Side-chain replacements in a nanobody against an Acidithiobacillus universal stress family protein

Target, the universal stress family protein from Acidithiobacillus: MFNQILLAADGSDASAAAVATAIGLAREQRAQLLVVHVVDVYAMYFATPESIDFLVAAGEGILKAVQDQALQSGVVAHTKLLQSDVGGRHISELIIDESNAWPADLVIIGSHGRRGLNHFLIGSVAEGVCQRARTPVLLSR

Starting nanobody binder, numbered sequentially along its chain: QVQLQESGGGLVQAGGSLRLSCAASGNISSFNYMGWYRQAPGKEREFVAAIANTGLTGYADSVKGRFTISRDNAKNTVYLQMNSLKPEDTAVYYCASSGGDYWGQGTQVTVSS

A model of the two together, with the target as the first chain:
């Protein structure tokens, strides 16, 4: 049914369910899995090269952890680190651009973002992905 | 809503040490990382150190080897151990959550020569 699944991961406890679901589905469907993480430099006030290096290293760690988890379930996951640009493109736009370029036939994300401050059922990244996606979107709780 | 409160600042002679604490009213593991920043008089606020939920740490070049960030999730507290302090470390030190949504009030560190 699905052949190319894109998972957006942010390393939060809220995204752990999305990670597990994406790995399980990729195994069941024998699909390719691409795991992306967005480094949002605008979330770090007073950005410096050192603070950006920290964010990149943290993001690479998130991707590696998901890739290792996938491998334990027999799934070879590809990973890609995405970085917000000076133009201030939204996290959801970066995810959608990647889903169109790979291309994905399914996008999986957590229902809440890494900021953890959204009291609504659906976070702003998830909302933006749903509004812009040209594929099915699976929101994991 | 999370409240952050710094403590442990003070006056210290060059070469001395201080340990800053940042107590949180909420669960700090709900943030992807916590950080320390500082602002000297007449200067912009600058990054000092950060620690991710995974335990990964990062430091400004000016403090590498002298400062150590750590956390204790059971106490909802982030620490900054500052060793080999220099007069140029004089600043107000702020604790902040990832994304910059929550900041402490700051604690003054003054290093005398």
């Amino acid at each position: 049914m699905f052949n190319q699944i894109l998972l957006a991961a942010d390393g939060s406890d809220a995204s752990a369910a999305a990670v597990a679901t994406a790995i399980g589905l990729a195994r069941e469907q024998r699909a390719q899995l691409l795991v992306v993480h967005v480094v949002d430099v605008y979330a770090m006030y007073f950005a410096t090269p050192e603070s950006i290096d920290f964010l990149v290293a943290a993001g690479e760690g998130i991707l590696k952890a998901v890739q290792d988890q996938a491998l334990q379930s027999g799934v070879v996951a590809h990973t890609k680190l995405l970085q917000s640009d000076v133009g201030g493109r939204h996290i959801s736009e970066l995810i959608i651009d990647e889903s169109n370029a790979w291309p994905a036939d399914l996008v999986i994300i957590g229902s809440h973002g890494r900021r953890g401050l959204n009291h609504f059922l659906i976070g702003s990244v998830a909302e933006g992905v749903c509004q812009r996606a040209r594929t099915p979107v699976l929101l994991s709780r | 809503q999370v409240q952050l409160q710094e403590s442990g600042g003070g006056l210290v002679q060059a070469g001395g040490s201080l340990r800053l604490s940042c107590a949180a009213s909420g669960n700090i593991s709900s943030f992807n990382y916590m950080g320390w920043y500082r602002q000297a008089p007449g200067k912009e606020r600058e990054f000092v150190a950060a620690i991710a939920n995974t335990g990964l740490t990062g430091y400004a070049d000016s403090v590498k080897g002298r400062f150590t960030i750590s956390r204790d999730n059971a106490k909802n507290t982030v620490y900054l151990q500052m060793n080999s302090l220099k007069p140029e470390d004089t600043a107000v030190y702020y604790c902040a959550s990832s994304g910059g949504d929550y900041w402490g009030q700051g604690t003054q560190v003054t290093v005398s020569s």

Every structure and effect here comes from comparing computed models of the complex, and none is measured.

Problem. Binder G100, in CDR3, only grazes target A43 and Y45. Would the G100W variant be expected to outcompete the running best, which is the starting design?

Solution. Plausibly not; they look evenly matched. W100 rests on target M44, but binder Y33 loses its contact with that residue, so the new ring may simply trade one contact for another. The starting design stays.

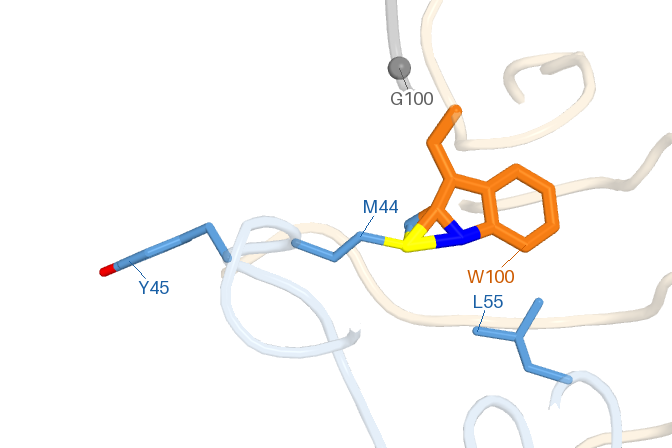
G100W beside target M44, Y45 and L55, with the old side chain gray, the new one orange and target residues blue. Each close-up shows one of several predicted models, with close polar atoms joined by dashes; the discussion ignores those that don't recur across predictions.

Problem. Binder L56, in CDR2, lies against target F54, A57 and A58. Is the L56D variant predicted to be a stronger or weaker binder than the running best?

Solution. Much weaker, and it is dropped. The model finds no reliable placement for the binder. This helical patch of the target is nonpolar, and an aspartate there would probably give up water without gaining a polar partner.

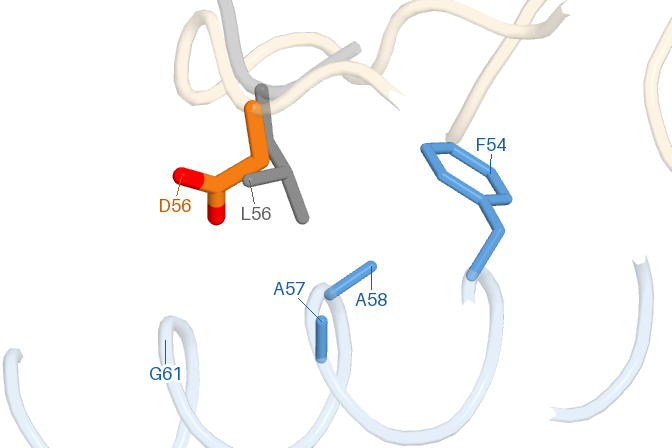
L56D with target F54, A57, A58 and G61.

Problem. L56Y/G100P puts an aromatic ring where the leucine meets target F54, A57 and A58, and a proline where the glycine skims target A43 and Y45. Would the modelled binder hold on more firmly?

Solution. No, about as firmly as before, so neither replacement is kept. Y56 reaches the same residues as leucine, while P100 has no lasting contact. The binder shifts, separating its N32, A52 and D61 from target R114, F54 and E50, respectively. The patch seems to tolerate a ring, at least in this pairing.

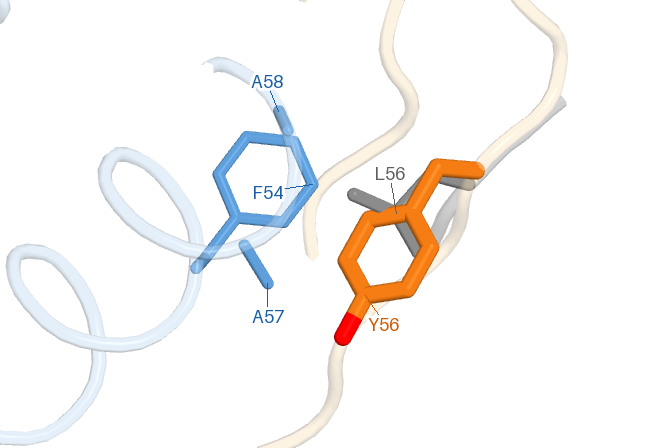
L56Y with target F54, A57 and A58.

Problem. Binder Y33, in CDR1, nestles among target M44, F54 and L55, while binder G100 sits at the margin by target A43 and Y45. Does Y33I/G100A weaken predicted binding?

Solution. Yes, it does, and the pair is discarded. The binding arrangement becomes uncertain. Isoleucine may be too short to span the surface the tyrosine covers, although the two replacements cannot be judged separately here.

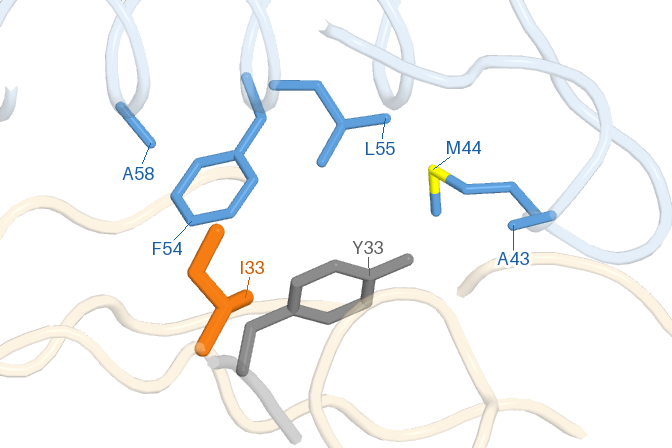
Y33I with target A43, M44, F54, L55 and A58.

Problem. L56M puts a longer, flexible side chain where leucine touches target F54, A57 and A58. Would this variant be expected to outcompete the running best?

Solution. No, plausibly it would lose, so leucine stays. M56 keeps target A57 and A58 but leaves F54, and binder N32 comes away from target R114. Since methionine is also nonpolar, shape or flexibility is the likelier problem.

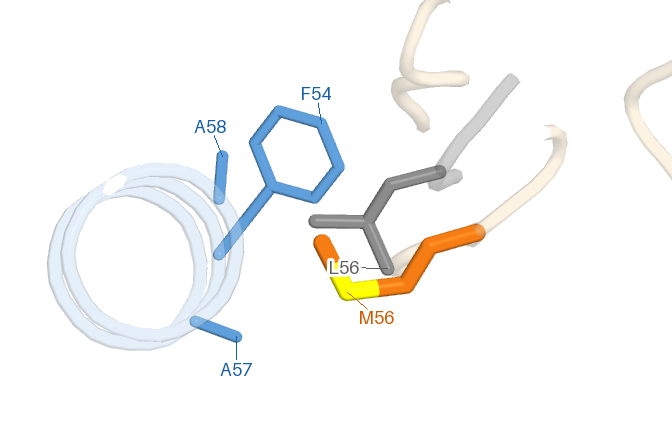
L56M with target F54, A57 and A58.

Problem. Binder S30, in CDR1, just brushes target R114. Is the S30R variant a stronger or weaker binder in the prediction?

Solution. Neither; it is about on par with the running best and is not adopted. R30 makes only glancing contact with target S12, R114 and G116. The position probably lies too near the rim for the added length or charge to matter.

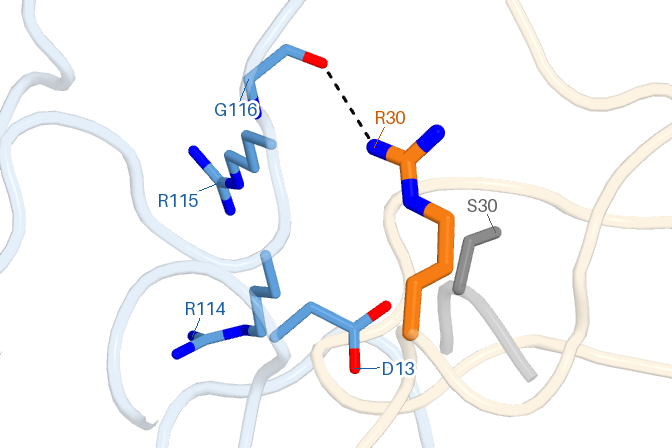
S30R with target D13, R114, R115 and G116.

Problem. Binder N32, in CDR1, leans on target R114. With N32W, would the binder be predicted to grip the target more firmly?

Solution. No, about as firmly, and asparagine remains. W32 reaches a different, largely nonpolar patch formed by target H37, L55, A58 and I62. Binder Y33 loses target M44, however, which may cancel the benefit.

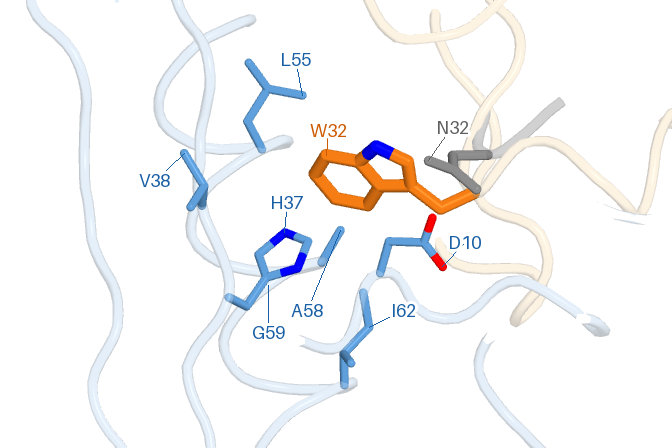
N32W with target H37, L55, A58, I62 and their neighbours.

Problem. Binder I51, in CDR2, hardly reaches target F54, and binder G99, in CDR3, hardly reaches target A43. Does I51V/G99M make the modelled binder weaker?

Solution. No, predicted binding is essentially unchanged, and the running best stands. V51 stays marginal, while M99 settles against target D40 and F46. Binder N32 loses target R114 and binder Y33 loses target M44, so gains and losses may balance.

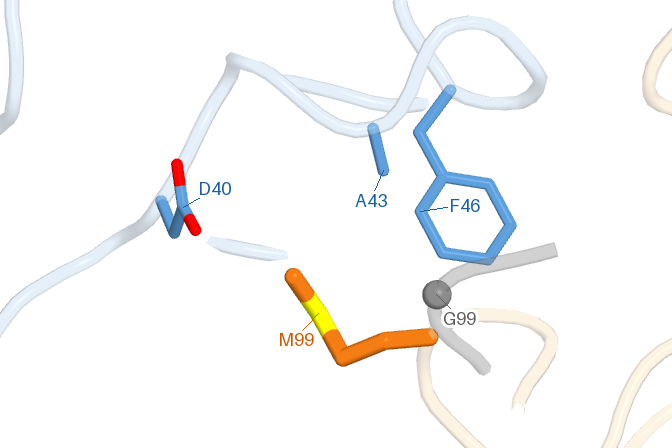
G99M with target D40, A43 and F46.

Problem. Binder Y59, in CDR2, lightly touches target E50, as binder G100 does target A43 and Y45. Would the Y59E/G100E variant be expected to outcompete the running best?

Solution. No, plausibly it would lose, and it is set aside. No dependable complex emerges. Binder D61 already sits close to target E50, so another negative charge nearby could add repulsion, but either glutamate could be responsible.

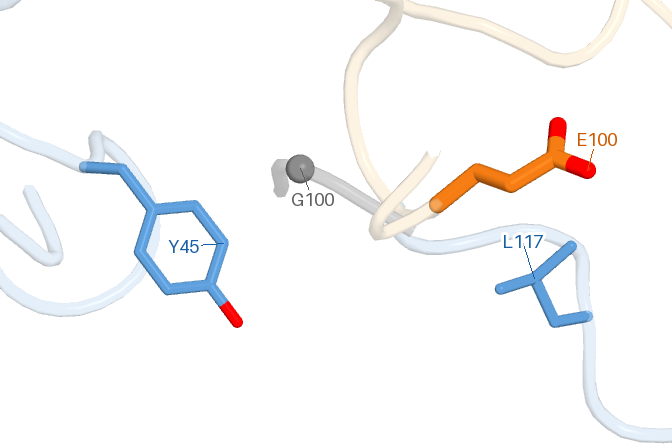
G100E, laid onto the earlier design's pose, with target Y45 and L117.

Problem. Binder A50, in CDR2, presses against target F54, and binder G100 borders target A43 and Y45. Is the A50S/G100Q variant predicted to bind more strongly or more weakly?

Solution. Far more weakly, so both replacements are dropped. The model cannot place the binder with confidence. A hydroxyl may suit the phenylalanine ring less well than alanine's methyl group does, though the glutamine could also contribute.

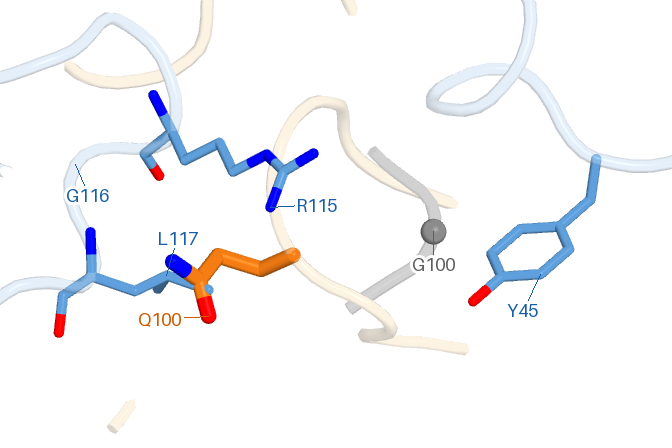
G100Q, laid onto the earlier design's pose, with target Y45, R115, G116 and L117.

Problem. Binder D101, in CDR3, has no consistent contact with the target. With D101P, would the modelled binder hold on more firmly?

Solution. No, less firmly, and aspartate is retained. P101 meets target Y45 and binder W103 gains target F46, but binder Y33 and D61 part from target M44 and E50. Proline may constrain the loop unfavorably; the contacts alone do not settle the cause.

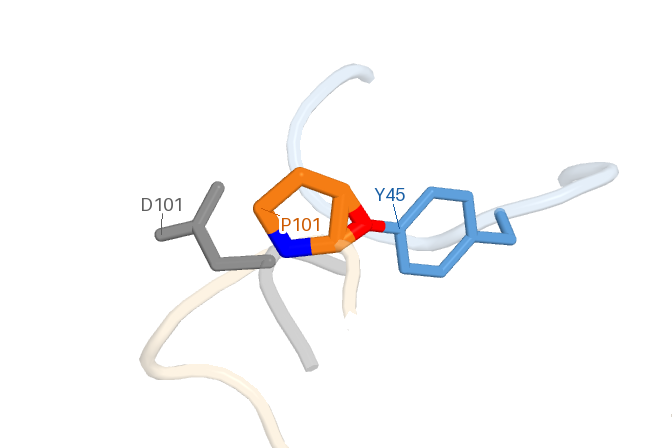
D101P with target Y45, the old binder laid onto the new pose.

Problem. Y33L replaces only the tyrosine that bridges target M44, F54 and L55. Does it weaken predicted binding?

Solution. Yes, greatly, and tyrosine stays. The binder no longer has a well-defined position on the target. Together with the isoleucine variant, this suggests that nonpolar character is not enough and that the site needs the ring's reach and flat face.

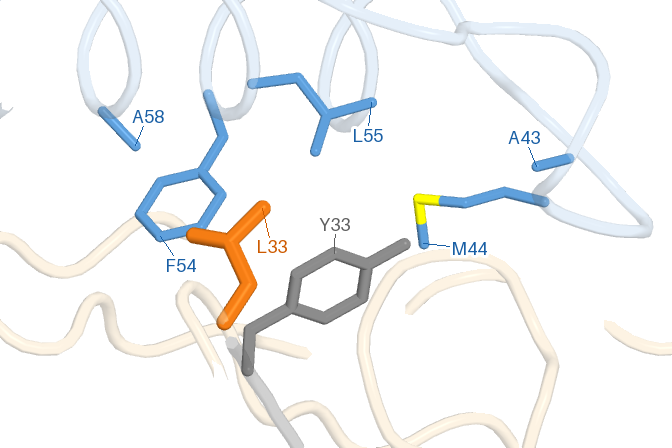
Y33L with target A43, M44, F54, L55 and A58.

Problem. A50D puts a carboxylate where alanine touches target F54. Would this variant be expected to outcompete the running best?

Solution. No, plausibly it would lose by a wide margin, so alanine stays. No trustworthy docked structure results. Aspartate is larger and charged, likely a poor fit against an aromatic ring. The serine variant is consistent with a dislike of polarity here.

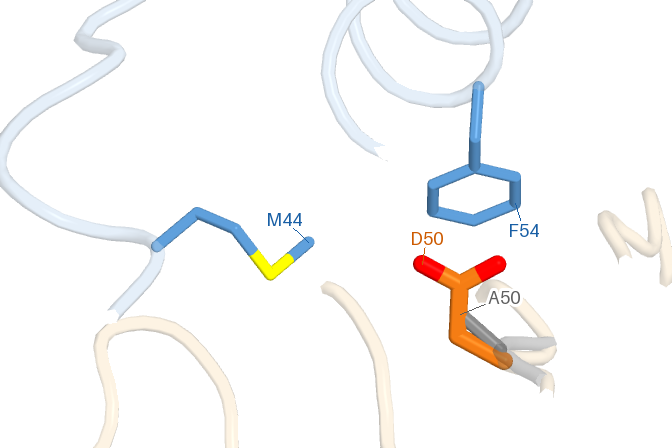
A50D, laid onto the earlier design's pose, with target M44 and F54.

Problem. Binder G99 only skims target A43. Is the G99W variant predicted to be stronger or weaker than the running best?

Solution. Neither; it is about level and is not carried forward. W99 lies on target M44 and L55, while binder Y33 loses M44 and binder N32 loses target R114. As with the methionine variant, bulk here seems to redistribute contacts without net benefit.

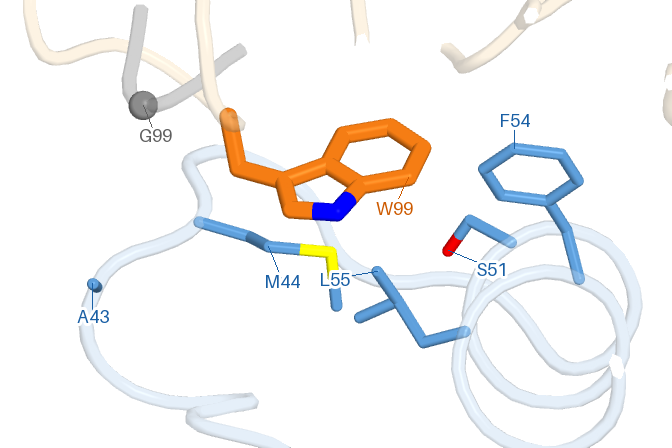
G99W with target A43, M44, S51, F54 and L55.

Problem. Binder Y59 makes only faint contact with target E50. With Y59L, would the binder be expected to hold on more firmly?

Solution. No, about as firmly as before, and the starting design remains the running best. L59 is just as peripheral. The ring appears dispensable, so its loss alone probably does not explain the Y59E/G100E result.

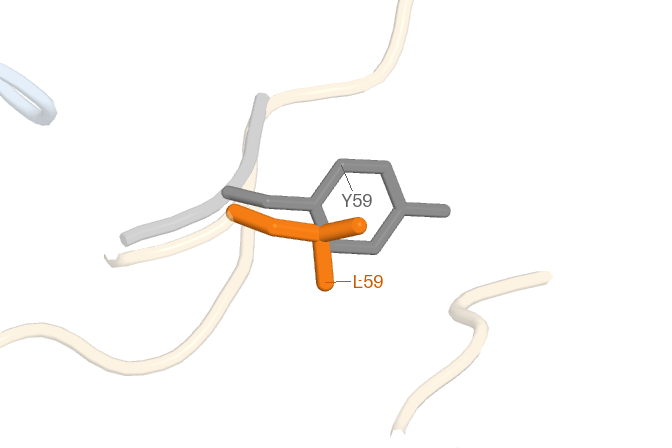
L59 and the tyrosine it replaces in Y59L, with no target residue close enough to be drawn.

Problem. L56I moves the branch point of the side chain that lies on target F54, A57 and A58. Does it make the modelled binder weaker?

Solution. No, stronger, and this variant becomes the running best. I56 sits on target A57 and A58. Methionine touches those same residues and fares worse, so the contacts do not explain the gain. Branching next to the backbone may give a more rigid, snugger fit.

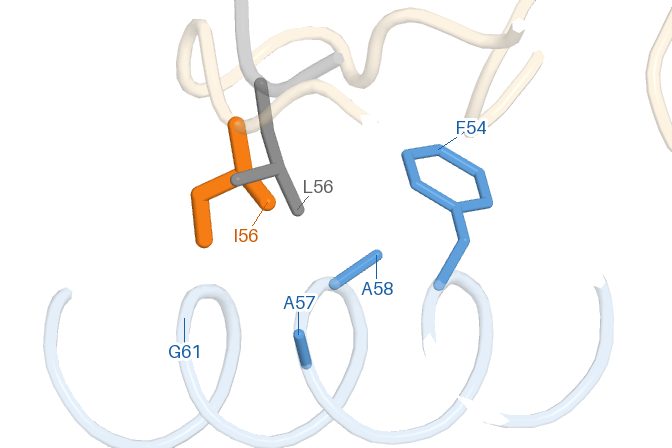
L56I with target F54, A57, A58 and G61.

Problem. In the running best, which carries L56I, binder N32 forms a hydrogen bond with the backbone of target D10, and binder T54, in CDR2, grazes target G61. Would adding N32M/T54I be expected to give a variant that outcompetes it?

Solution. Yes, plausibly it would, and both replacements are kept. M32 packs against target H37, A58 and I62, and I54 against target A58, G61 and I62. Binder S29 also gains a backbone-to-backbone hydrogen bond with target D13. Covering this largely nonpolar surface probably outweighs the lost asparagine bond, and unlike W32, the pair leaves binder Y33 on target M44. Neither replacement is tested alone, so they share the credit.

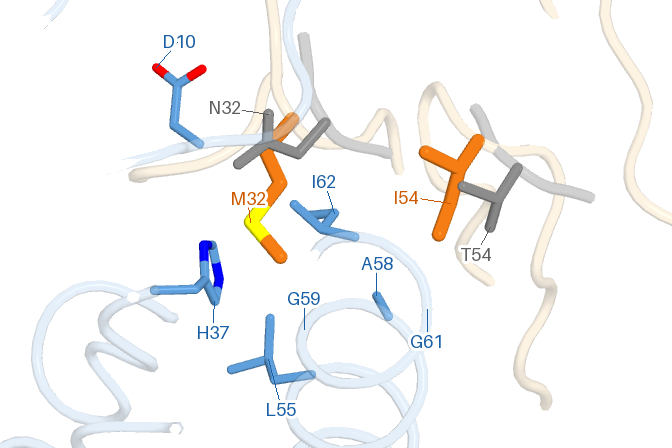
N32M/T54I with target D10, H37, L55, A58, G59, G61 and I62.

The best design overall carries N32M/T54I/L56I. It is predicted to bind far better than the start, with moderate confidence in the modelled interface.

Final nanobody: QVQLQESGGGLVQAGGSLRLSCAASGNISSFMYMGWYRQAPGKEREFVAAIANIGITGYADSVKGRFTISRDNAKNTVYLQMNSLKPEDTAVYYCASSGGDYWGQGTQVTVSS

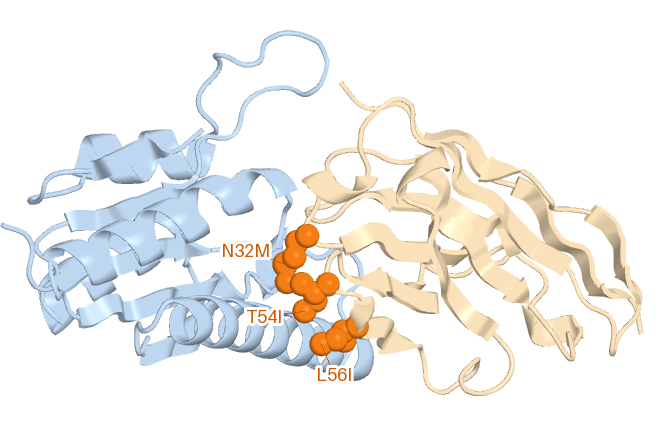
The whole final complex, with the target pale blue, the binder pale orange and side chains that differ from the start as orange spheres.

The predictions favor a binder that covers the nonpolar helical face running from target F54 to I62, along with nearby M44. At binder position 33 they favor tyrosine over leucine or isoleucine, and at 50 a small nonpolar alanine against target F54. At 56 they favor isoleucine, which rests on target F54 and A57 in the final model. Methionine at 32 and isoleucine at 54 together extend the coverage toward target H37 and I62.

Around this core, binder S29 and N53 form hydrogen bonds with target D13 and the backbone of G11. Binder A52 meets target F54, binder F47 meets target E50 and S51, and binder R45 and W103 cover the aromatic pair of target Y45 and F46. None of these binder positions is varied, so their preferences remain open.

The predictions argue against aspartate at binder 50 or 56, methionine at 56, proline at 101 and, less certainly, serine at 50 or glutamates at 59 and 100. Large side chains at 99 or 100 bring no predicted gain, and neither does tryptophan at 32. The models favor added nonpolar contact that leaves binder Y33 in place on the target.